Review of a minibinder design against a DUF1819 family protein

The target was a DUF1819 family protein from Actinomycetes.

Target sequence: MNDAAASVVPVCYSLSFTTGTLLAREAALLAPLYAQHRDWEEVRCLALDCNVLQVRTHSTGIRLVRETVKRLSALTDDEVALVTEVTASERSHLMWAAACRRYELIGEFAEEVLRERFLLLAPTLGHQDFDSFVRSKALWHEELVEIKDSTLRKLRSNVFRMLKEAGLLSVAGRIMPALLSERLSVALGSHTPSDLRFFPIRPMAGEVTAL

Starting binder sequence: EEFPDFRLYVFKNRLIIRAGDFGLVVRARRRRGKLYVRSRIFIFEDGKESRITVNFLEDDSSETEELIRELAPEEYREKILRAFREFLEEIRRS

Predicted complex (target, then binder):
Amino acid sequence: MNDAAASVVPVCYSLSFTTGTLLAREAALLAPLYAQHRDWEEVRCLALDCNVLQVRTHSTGIRLVRETVKRLSALTDDEVALVTEVTASERSHLMWAAACRRYELIGEFAEEVLRERFLLLAPTLGHQDFDSFVRSKALWHEELVEIKDSTLRKLRSNVFRMLKEAGLLSVAGRIMPALLSERLSVALGSHTPSDLRFFPIRPMAGEVTAL
Amino acid sequence: EEFPDFRLYVFKNRLIIRAGDFGLVVRARRRRGKLYVRSRIFIFEDGKESRITVNFLEDDSSETEELIRELAPEEYREKILRAFREFLEEIRRS
Repeated sequence: MNDAAASVVPVCYSLSFTTGTLLAREAALLAPLYAQHRDWEEVRCLALDCNVLQVRTHSTGIRLVRETVKRLSALTDDEVALVTEVTASERSHLMWAAACRRYELIGEFAEEVLRERFLLLAPTLGHQDFDSFVRSKALWHEELVEIKDSTLRKLRSNVFRMLKEAGLLSVAGRIMPALLSERLSVALGSHTPSDLRFFPIRPMAGEVTAL
Repeated sequence: EEFPDFRLYVFKNRLIIRAGDFGLVVRARRRRGKLYVRSRIFIFEDGKESRITVNFLEDDSSETEELIRELAPEEYREKILRAFREFLEEIRRS
């Protein structure tokens, strides 16, 4: 029959997420500029010209601003506005969701490994869980087949630091239930499919069906 | 459906069950009219985790059912089998 819907599936993962970690601090500095200007290119230029991130080198500024804008661009305008108003914990949850939306590999890891293990009551998430996940995805993604070990370790290290910064993984590697605020649960749950799938939480009523 | 030692979650394309030390995740995906199913059984015992994975196409669910009968706790075995069969019937309709 018609394969048109299957052919719209993304061909390649973007693996460019190793600049910074969760970028919550950076997001808090850039999001107000977007609320004011409503143009990400203008936000990028202003942030660099004024050194809004207060970095020591121009090259660091370019990389951090570029990545922060990419992740914030994955959020809706309402979600970007929330970045400026929320607590540090809520902001880190929003930026975890942003990373999962921006980078399909991270989003799939969150849903297929982190959340699955949480719902199974599996207590830990370790490096082998990430490595096994990547190897299984390599069956379908040529960009992962010949990935160097050093590149894999960088990707893994960055994802695990994001999880720890977002409070979803303890230092010892235990999966921590996400304590999503009501306003974040509503905002993240309003997407189709629900972005609650990226967090180690029990399913909300709308995410599951009765058998 | 949740009890102290039994949890059951049914998502659109995924079934997740934890019963005592037994776990089952069933993931379903339809590609080009064919139904691909992966069943993964988890055993959590003495701080260790072991896994059995079964991949099957279409309606060949018998190996997974045999493993459920062999490995699932007796008091939940029939409930798990019913949930598994109902999940497969539901995704076949979609």

Every structure and binding effect described here was predicted by computation rather than measured.

Following F44Y and E86V in the starting binder, the first parent, the complex showed impaired predicted binding. Phe44, on strand 4, had rested against target Ala122, which tyrosine only grazed, and binder Arg18 lost its hydrogen bond to the backbone of target Leu121. Val86, on helix 2, kept the contact with target Leu211, so the added hydroxyl was the likelier problem.

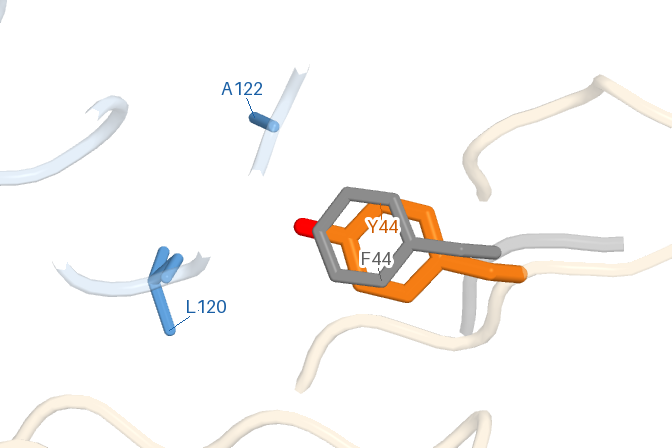
F44Y beside target Leu120 and Ala122, with the old side chain gray, the new one orange and target residues blue. Here and below, any dashes link polar atoms that lie close in one sampled model; the text follows the consensus of the predictions, so the two can differ.

Predicted affinity after R31K and S62G stood about level with that of the parent, which was retained. On strand 3, Lys31 leaned on target Trp140, which arginine had only brushed. Position 62, on helix 1, had no lasting target contact before or after.

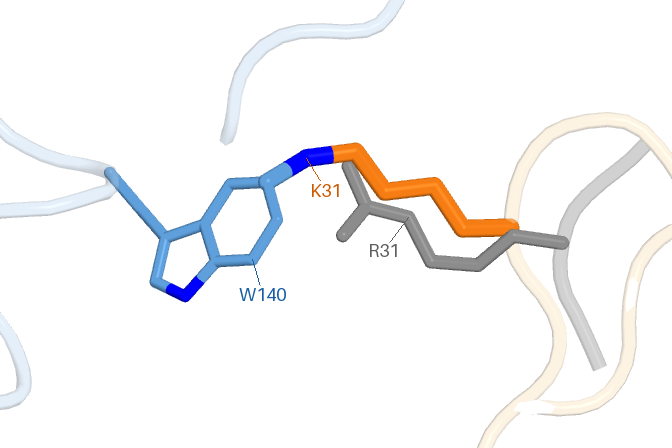
R31K beside target Trp140.

R14Q and F44M, when placed in the parent, seemed strongly unfavorable to modelled binding. Arg14, on strand 2, had formed a salt bridge with target Glu116 and a hydrogen bond to the backbone of target Glu111. Glutamine offered only a hydrogen bond to Glu116, while Met44 scarcely reached target Ala122. The binder shifted, breaking the backbone hydrogen bond between its Val10 and target Thr209.

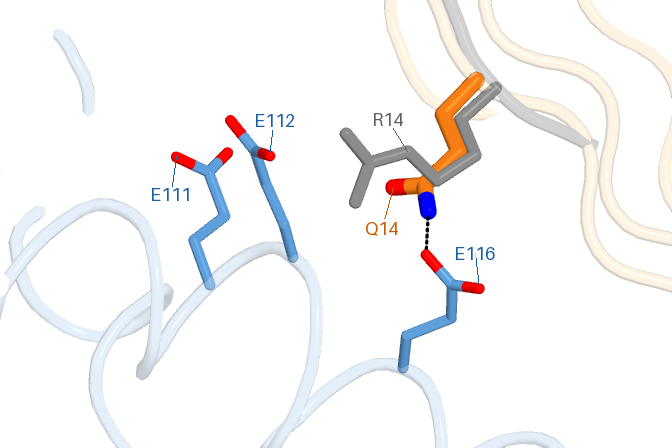
R14Q with target Glu111, Glu112 and Glu116.

With I16V and E90R, predicted binding held roughly steady, and neither mutation was kept. On strand 2, the smaller Val16 still met target Leu119 and Leu120 but no longer Glu116. On helix 2, Arg90 made new hydrogen bonds to target Thr209 and the Ala210 backbone and lay against Leu211. Gain and loss may have cancelled.

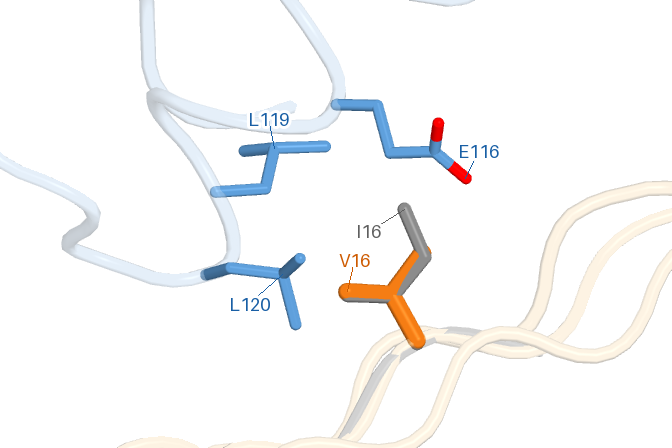
I16V with target Glu116, Leu119 and Leu120.

Once F11R and R32K were introduced, binding was expected to decrease sharply relative to the parent. Phe11, on strand 1, had nestled among target Leu119, Pro203, Glu207 and Val208. Arginine replaced that packing with a salt bridge to Glu207, and the binder moved, losing hydrogen bonds from its Val10 and Arg14. Loop position 32 made no stable target contact either way, suggesting that a charge was a poor substitute for the ring.

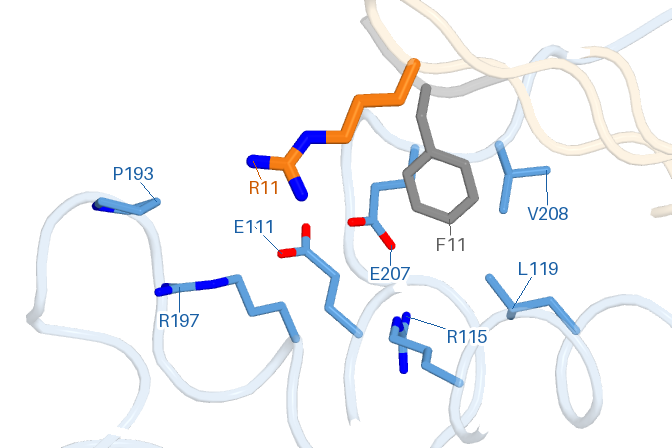
F11R with target residues including Leu119, Glu207 and Val208.

Once F11Y and R18M were made, the predicted interaction was severely undermined, and the binder could not be placed reliably. Arg18, on strand 2, had donated hydrogen bonds to the backbone of target Leu120 and Leu121, which a methionine side chain cannot do. Tyr11 brought a hydroxyl to a largely nonpolar site. Either could have been responsible.

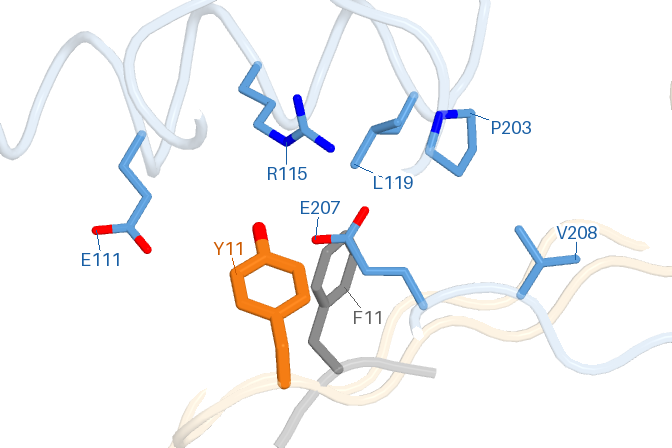
F11Y with target residues including Leu119, Pro203, Glu207 and Val208.

Following Y9W and I16L, the complex showed essentially unchanged predicted binding, so the parent stayed. Trp9, on strand 1, kept tyrosine's contacts with target Leu119 and Pro203 and also reached Val208. Leu16 let go of target Leu120, and binder Arg27 came near the like-charged target Lys137. Both positions appeared to tolerate similar side chains.

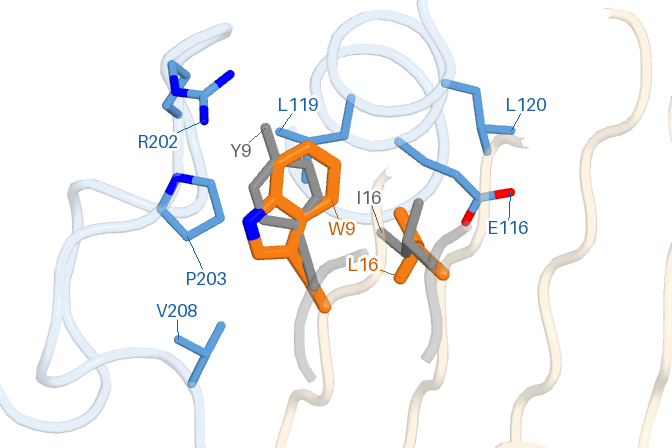
Y9W and I16L with target residues including Leu119, Leu120, Pro203 and Val208.

Computed affinity after I16L and F44M stood far below that of the parent. Leu16 kept isoleucine's partners, but Met44 left target Ala122 and only skimmed Pro123, while binder Val25 came away from target Leu120. Since I16L had been tolerated alongside Y9W, suspicion fell on the loss of Phe44.

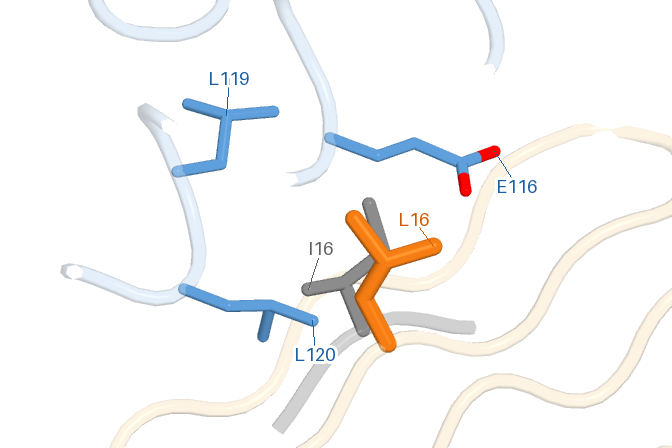
I16L with target Glu116, Leu119 and Leu120.

Placed in the parent, F11M and I16V appeared unfavorable to predicted binding. Met11 held on to target Leu119 and Pro203 but lost Glu207 and Val208, and Val16 again fell short of target Glu116. A flexible chain probably filled the site less completely than the ring of Phe11, though valine may have contributed.

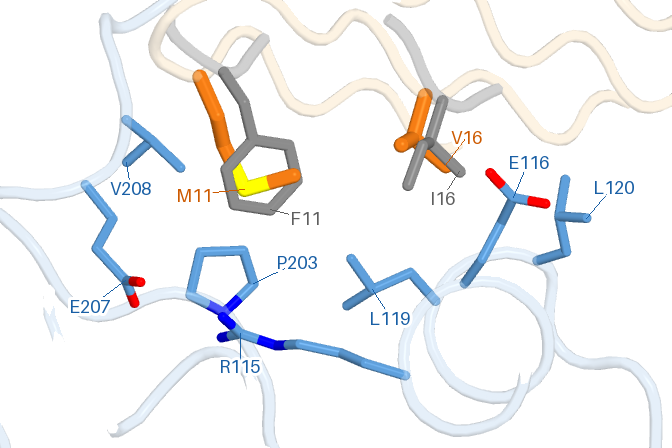
F11M and I16V with target residues including Glu116, Leu119, Pro203 and Val208.

With Y9K and F44M, modelled binding weakened greatly, leaving no dependable bound structure. Tyr9 had covered target Leu119 and Pro203, a nonpolar surface that would be expected to suit lysine poorly. However, F44M had already accompanied large losses, so the cost of Y9K itself was uncertain.

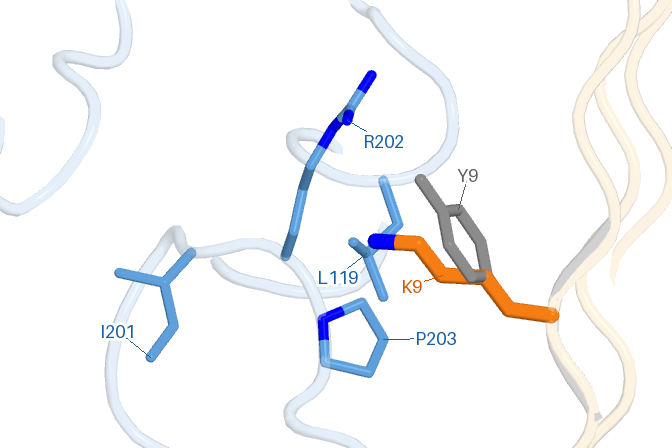
Y9K laid onto the parent's pose, with target Leu119, Ile201, Arg202 and Pro203.

For the design carrying R14K and R18Y, binding was expected to decrease relative to the parent. Lys14 preserved the salt bridge with target Glu116, and Tyr18 still lay against target Leu120 and Leu121. Neither reproduced arginine's hydrogen bonding to the target backbone, a plausible cost that could not be assigned to one position.

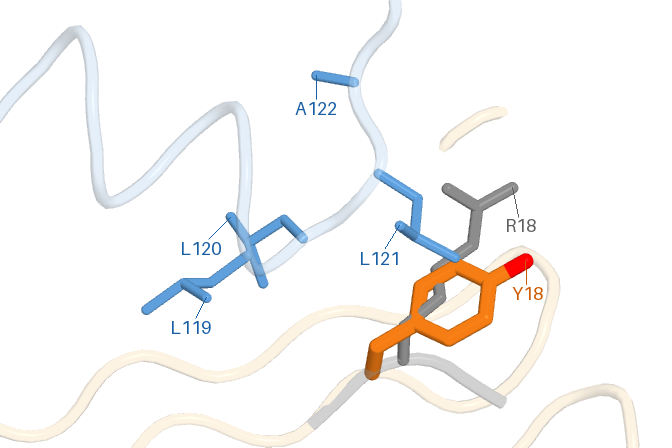
R18Y with target Leu119, Leu120, Leu121 and Ala122.

Once F11I and G23M were made, the computed interaction was badly undermined, and no trustworthy arrangement emerged. Branched isoleucine may have fitted the Phe11 site poorly. Gly23, on strand 3, had sat just within reach of target Leu120, where a long side chain could also have caused crowding.

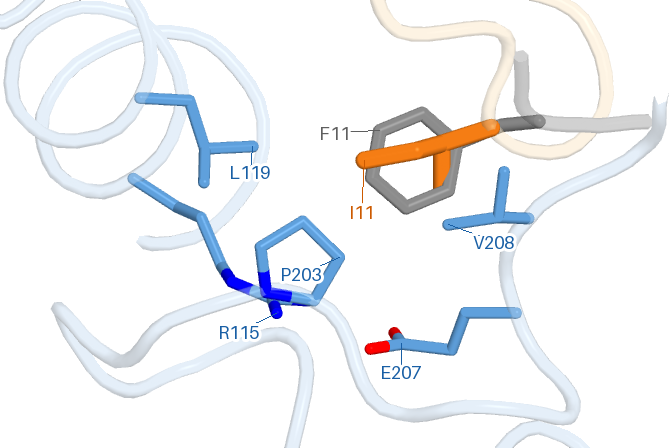
F11I with target Arg115, Leu119, Pro203, Glu207 and Val208.

Following R7H and E86R, the complex showed improved predicted binding, and this design became the parent. On strand 1, His7 kept the contact with target Leu121 without holding arginine's positive charge near target Arg202. Arg86 rested on target Leu211, as glutamate had. Relief of repulsion was a reasonable explanation, but the mutations were not tested apart.

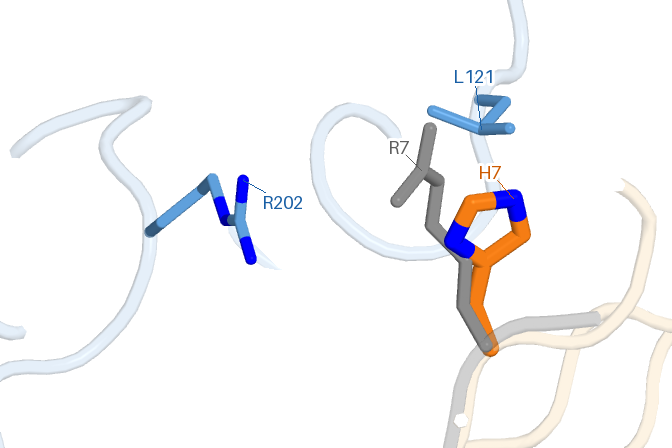
R7H with target Leu121 and Arg202.

Predicted affinity after R18L and E49Y stood far below that of the new parent, with the binder's placement unresolved. Leucine could not supply the hydrogen bonding of Arg18, and tyrosine could not replace the salt bridge from Glu49, on strand 5, to target Arg117. Either polar loss might have mattered.

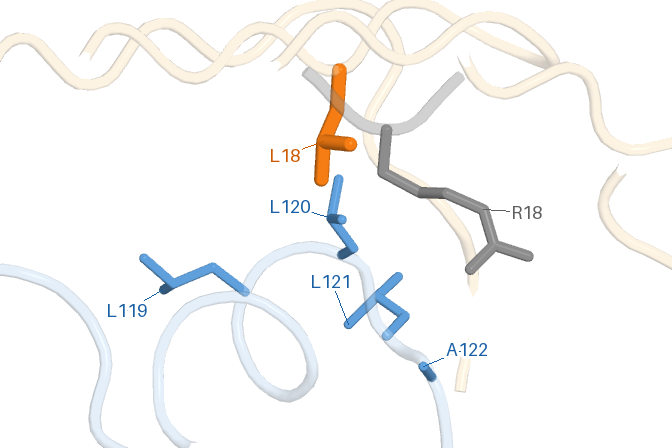
R18L with target Leu119, Leu120, Leu121 and Ala122.

F11M and G23F, when placed in the parent, seemed highly unfavorable to computed binding and gave no credible bound position. Met11 had earlier stayed docked with reduced packing, so the larger loss hinted that a ring at binder position 23 crowded target Leu120.

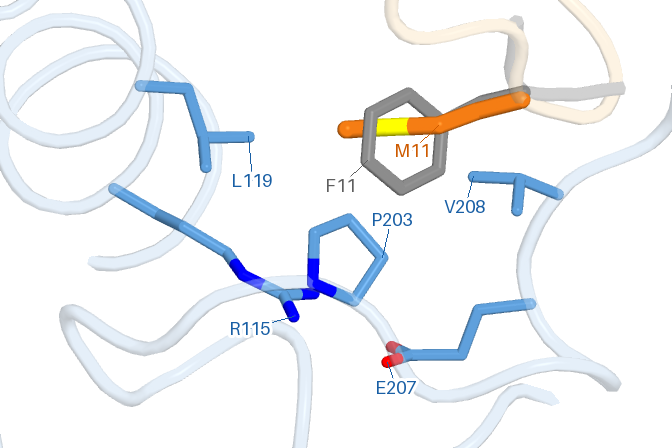
F11M laid onto the parent's pose, with target residues including Leu119, Pro203 and Val208.

With R14L and I16Q, predicted binding weakened drastically, and the complex could not be modelled with confidence. In this parent, Arg14 had held only its hydrogen bond to the backbone of target Glu111. Ile16 had sat against target Glu116, Leu119 and Leu120, and a polar amide probably suited those leucines poorly.

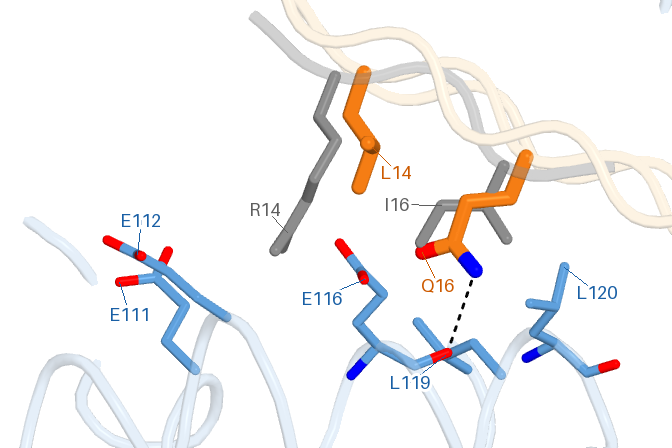
I16Q and R14L with target Glu111, Glu112, Glu116, Leu119 and Leu120.

Once R14A and A83L were introduced, binding was expected to increase relative to the parent, and both were kept. Ala14 made no lasting target contact, while Leu83, on helix 2, settled against target Leu211, which alanine had hardly reached. Binder Arg27 switched its salt bridge from target Glu112 to Glu116, and binder Arg29 and Tyr36 gained contact with target Trp140. The added packing, the rearrangement or both may have helped, and Arg14 proved dispensable in this setting.

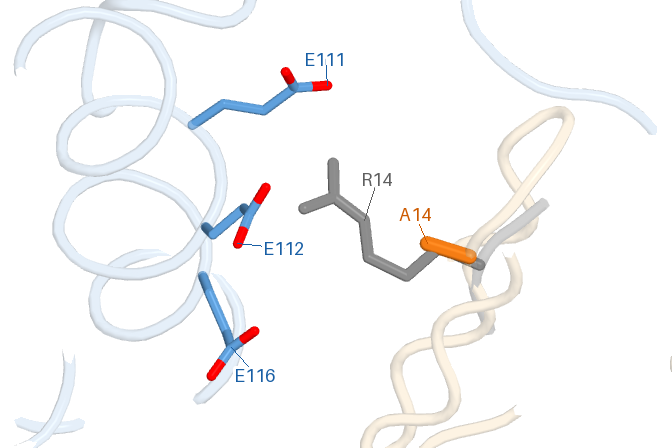
R14A with target Glu111, Glu112 and Glu116.

That design, carrying R7H, R14A, A83L and E86R, was the best overall. It was predicted to bind far better than the start, with a confidently modelled interface.

Final binder sequence: EEFPDFHLYVFKNALIIRAGDFGLVVRARRRRGKLYVRSRIFIFEDGKESRITVNFLEDDSSETEELIRELAPEEYREKILRLFRRFLEEIRRS

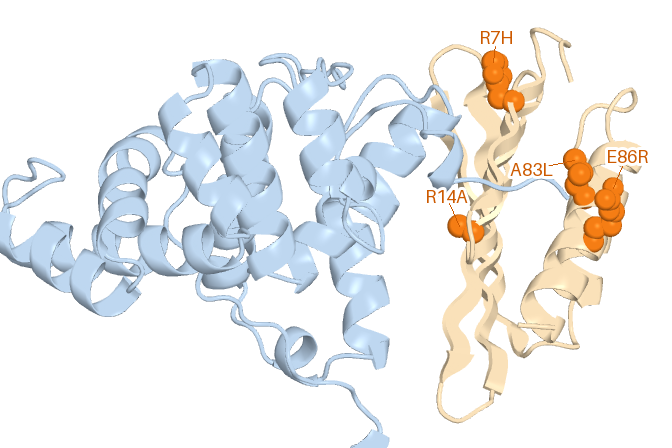
The final complex, with the target pale blue, the binder pale orange and side chains that differ from the start as orange spheres.

The predictions favored a largely nonpolar sheet face over target Leu119, Leu120, Ala122, Pro203 and Val208. On the binder, that meant phenylalanine at 11 and 44, an aromatic at 9 and an aliphatic side chain at 16, supported by the unvaried Val25 and Phe42. Around this core, binder Val10 paired with the backbone of target Thr209, binder Arg18 hydrogen-bonded to the backbone of target Leu120, and binder Arg27 and Arg38 formed salt bridges with target Glu116. Binder Glu49 and Arg51 bridged to target Arg117 and Asp129, respectively.

At the edges, the favored binder combined histidine at 7, a small residue at 14, Leu83 and Arg86 against target Leu211, and Arg29, Arg31 and Tyr36 around target Trp140. Because mutations came in pairs, preferences at single positions remained inferences. The predictions disfavored designs that replaced binder Phe11, Arg18 or Phe44, added bulk at Gly23, or put charged or amide side chains against the target's central leucines.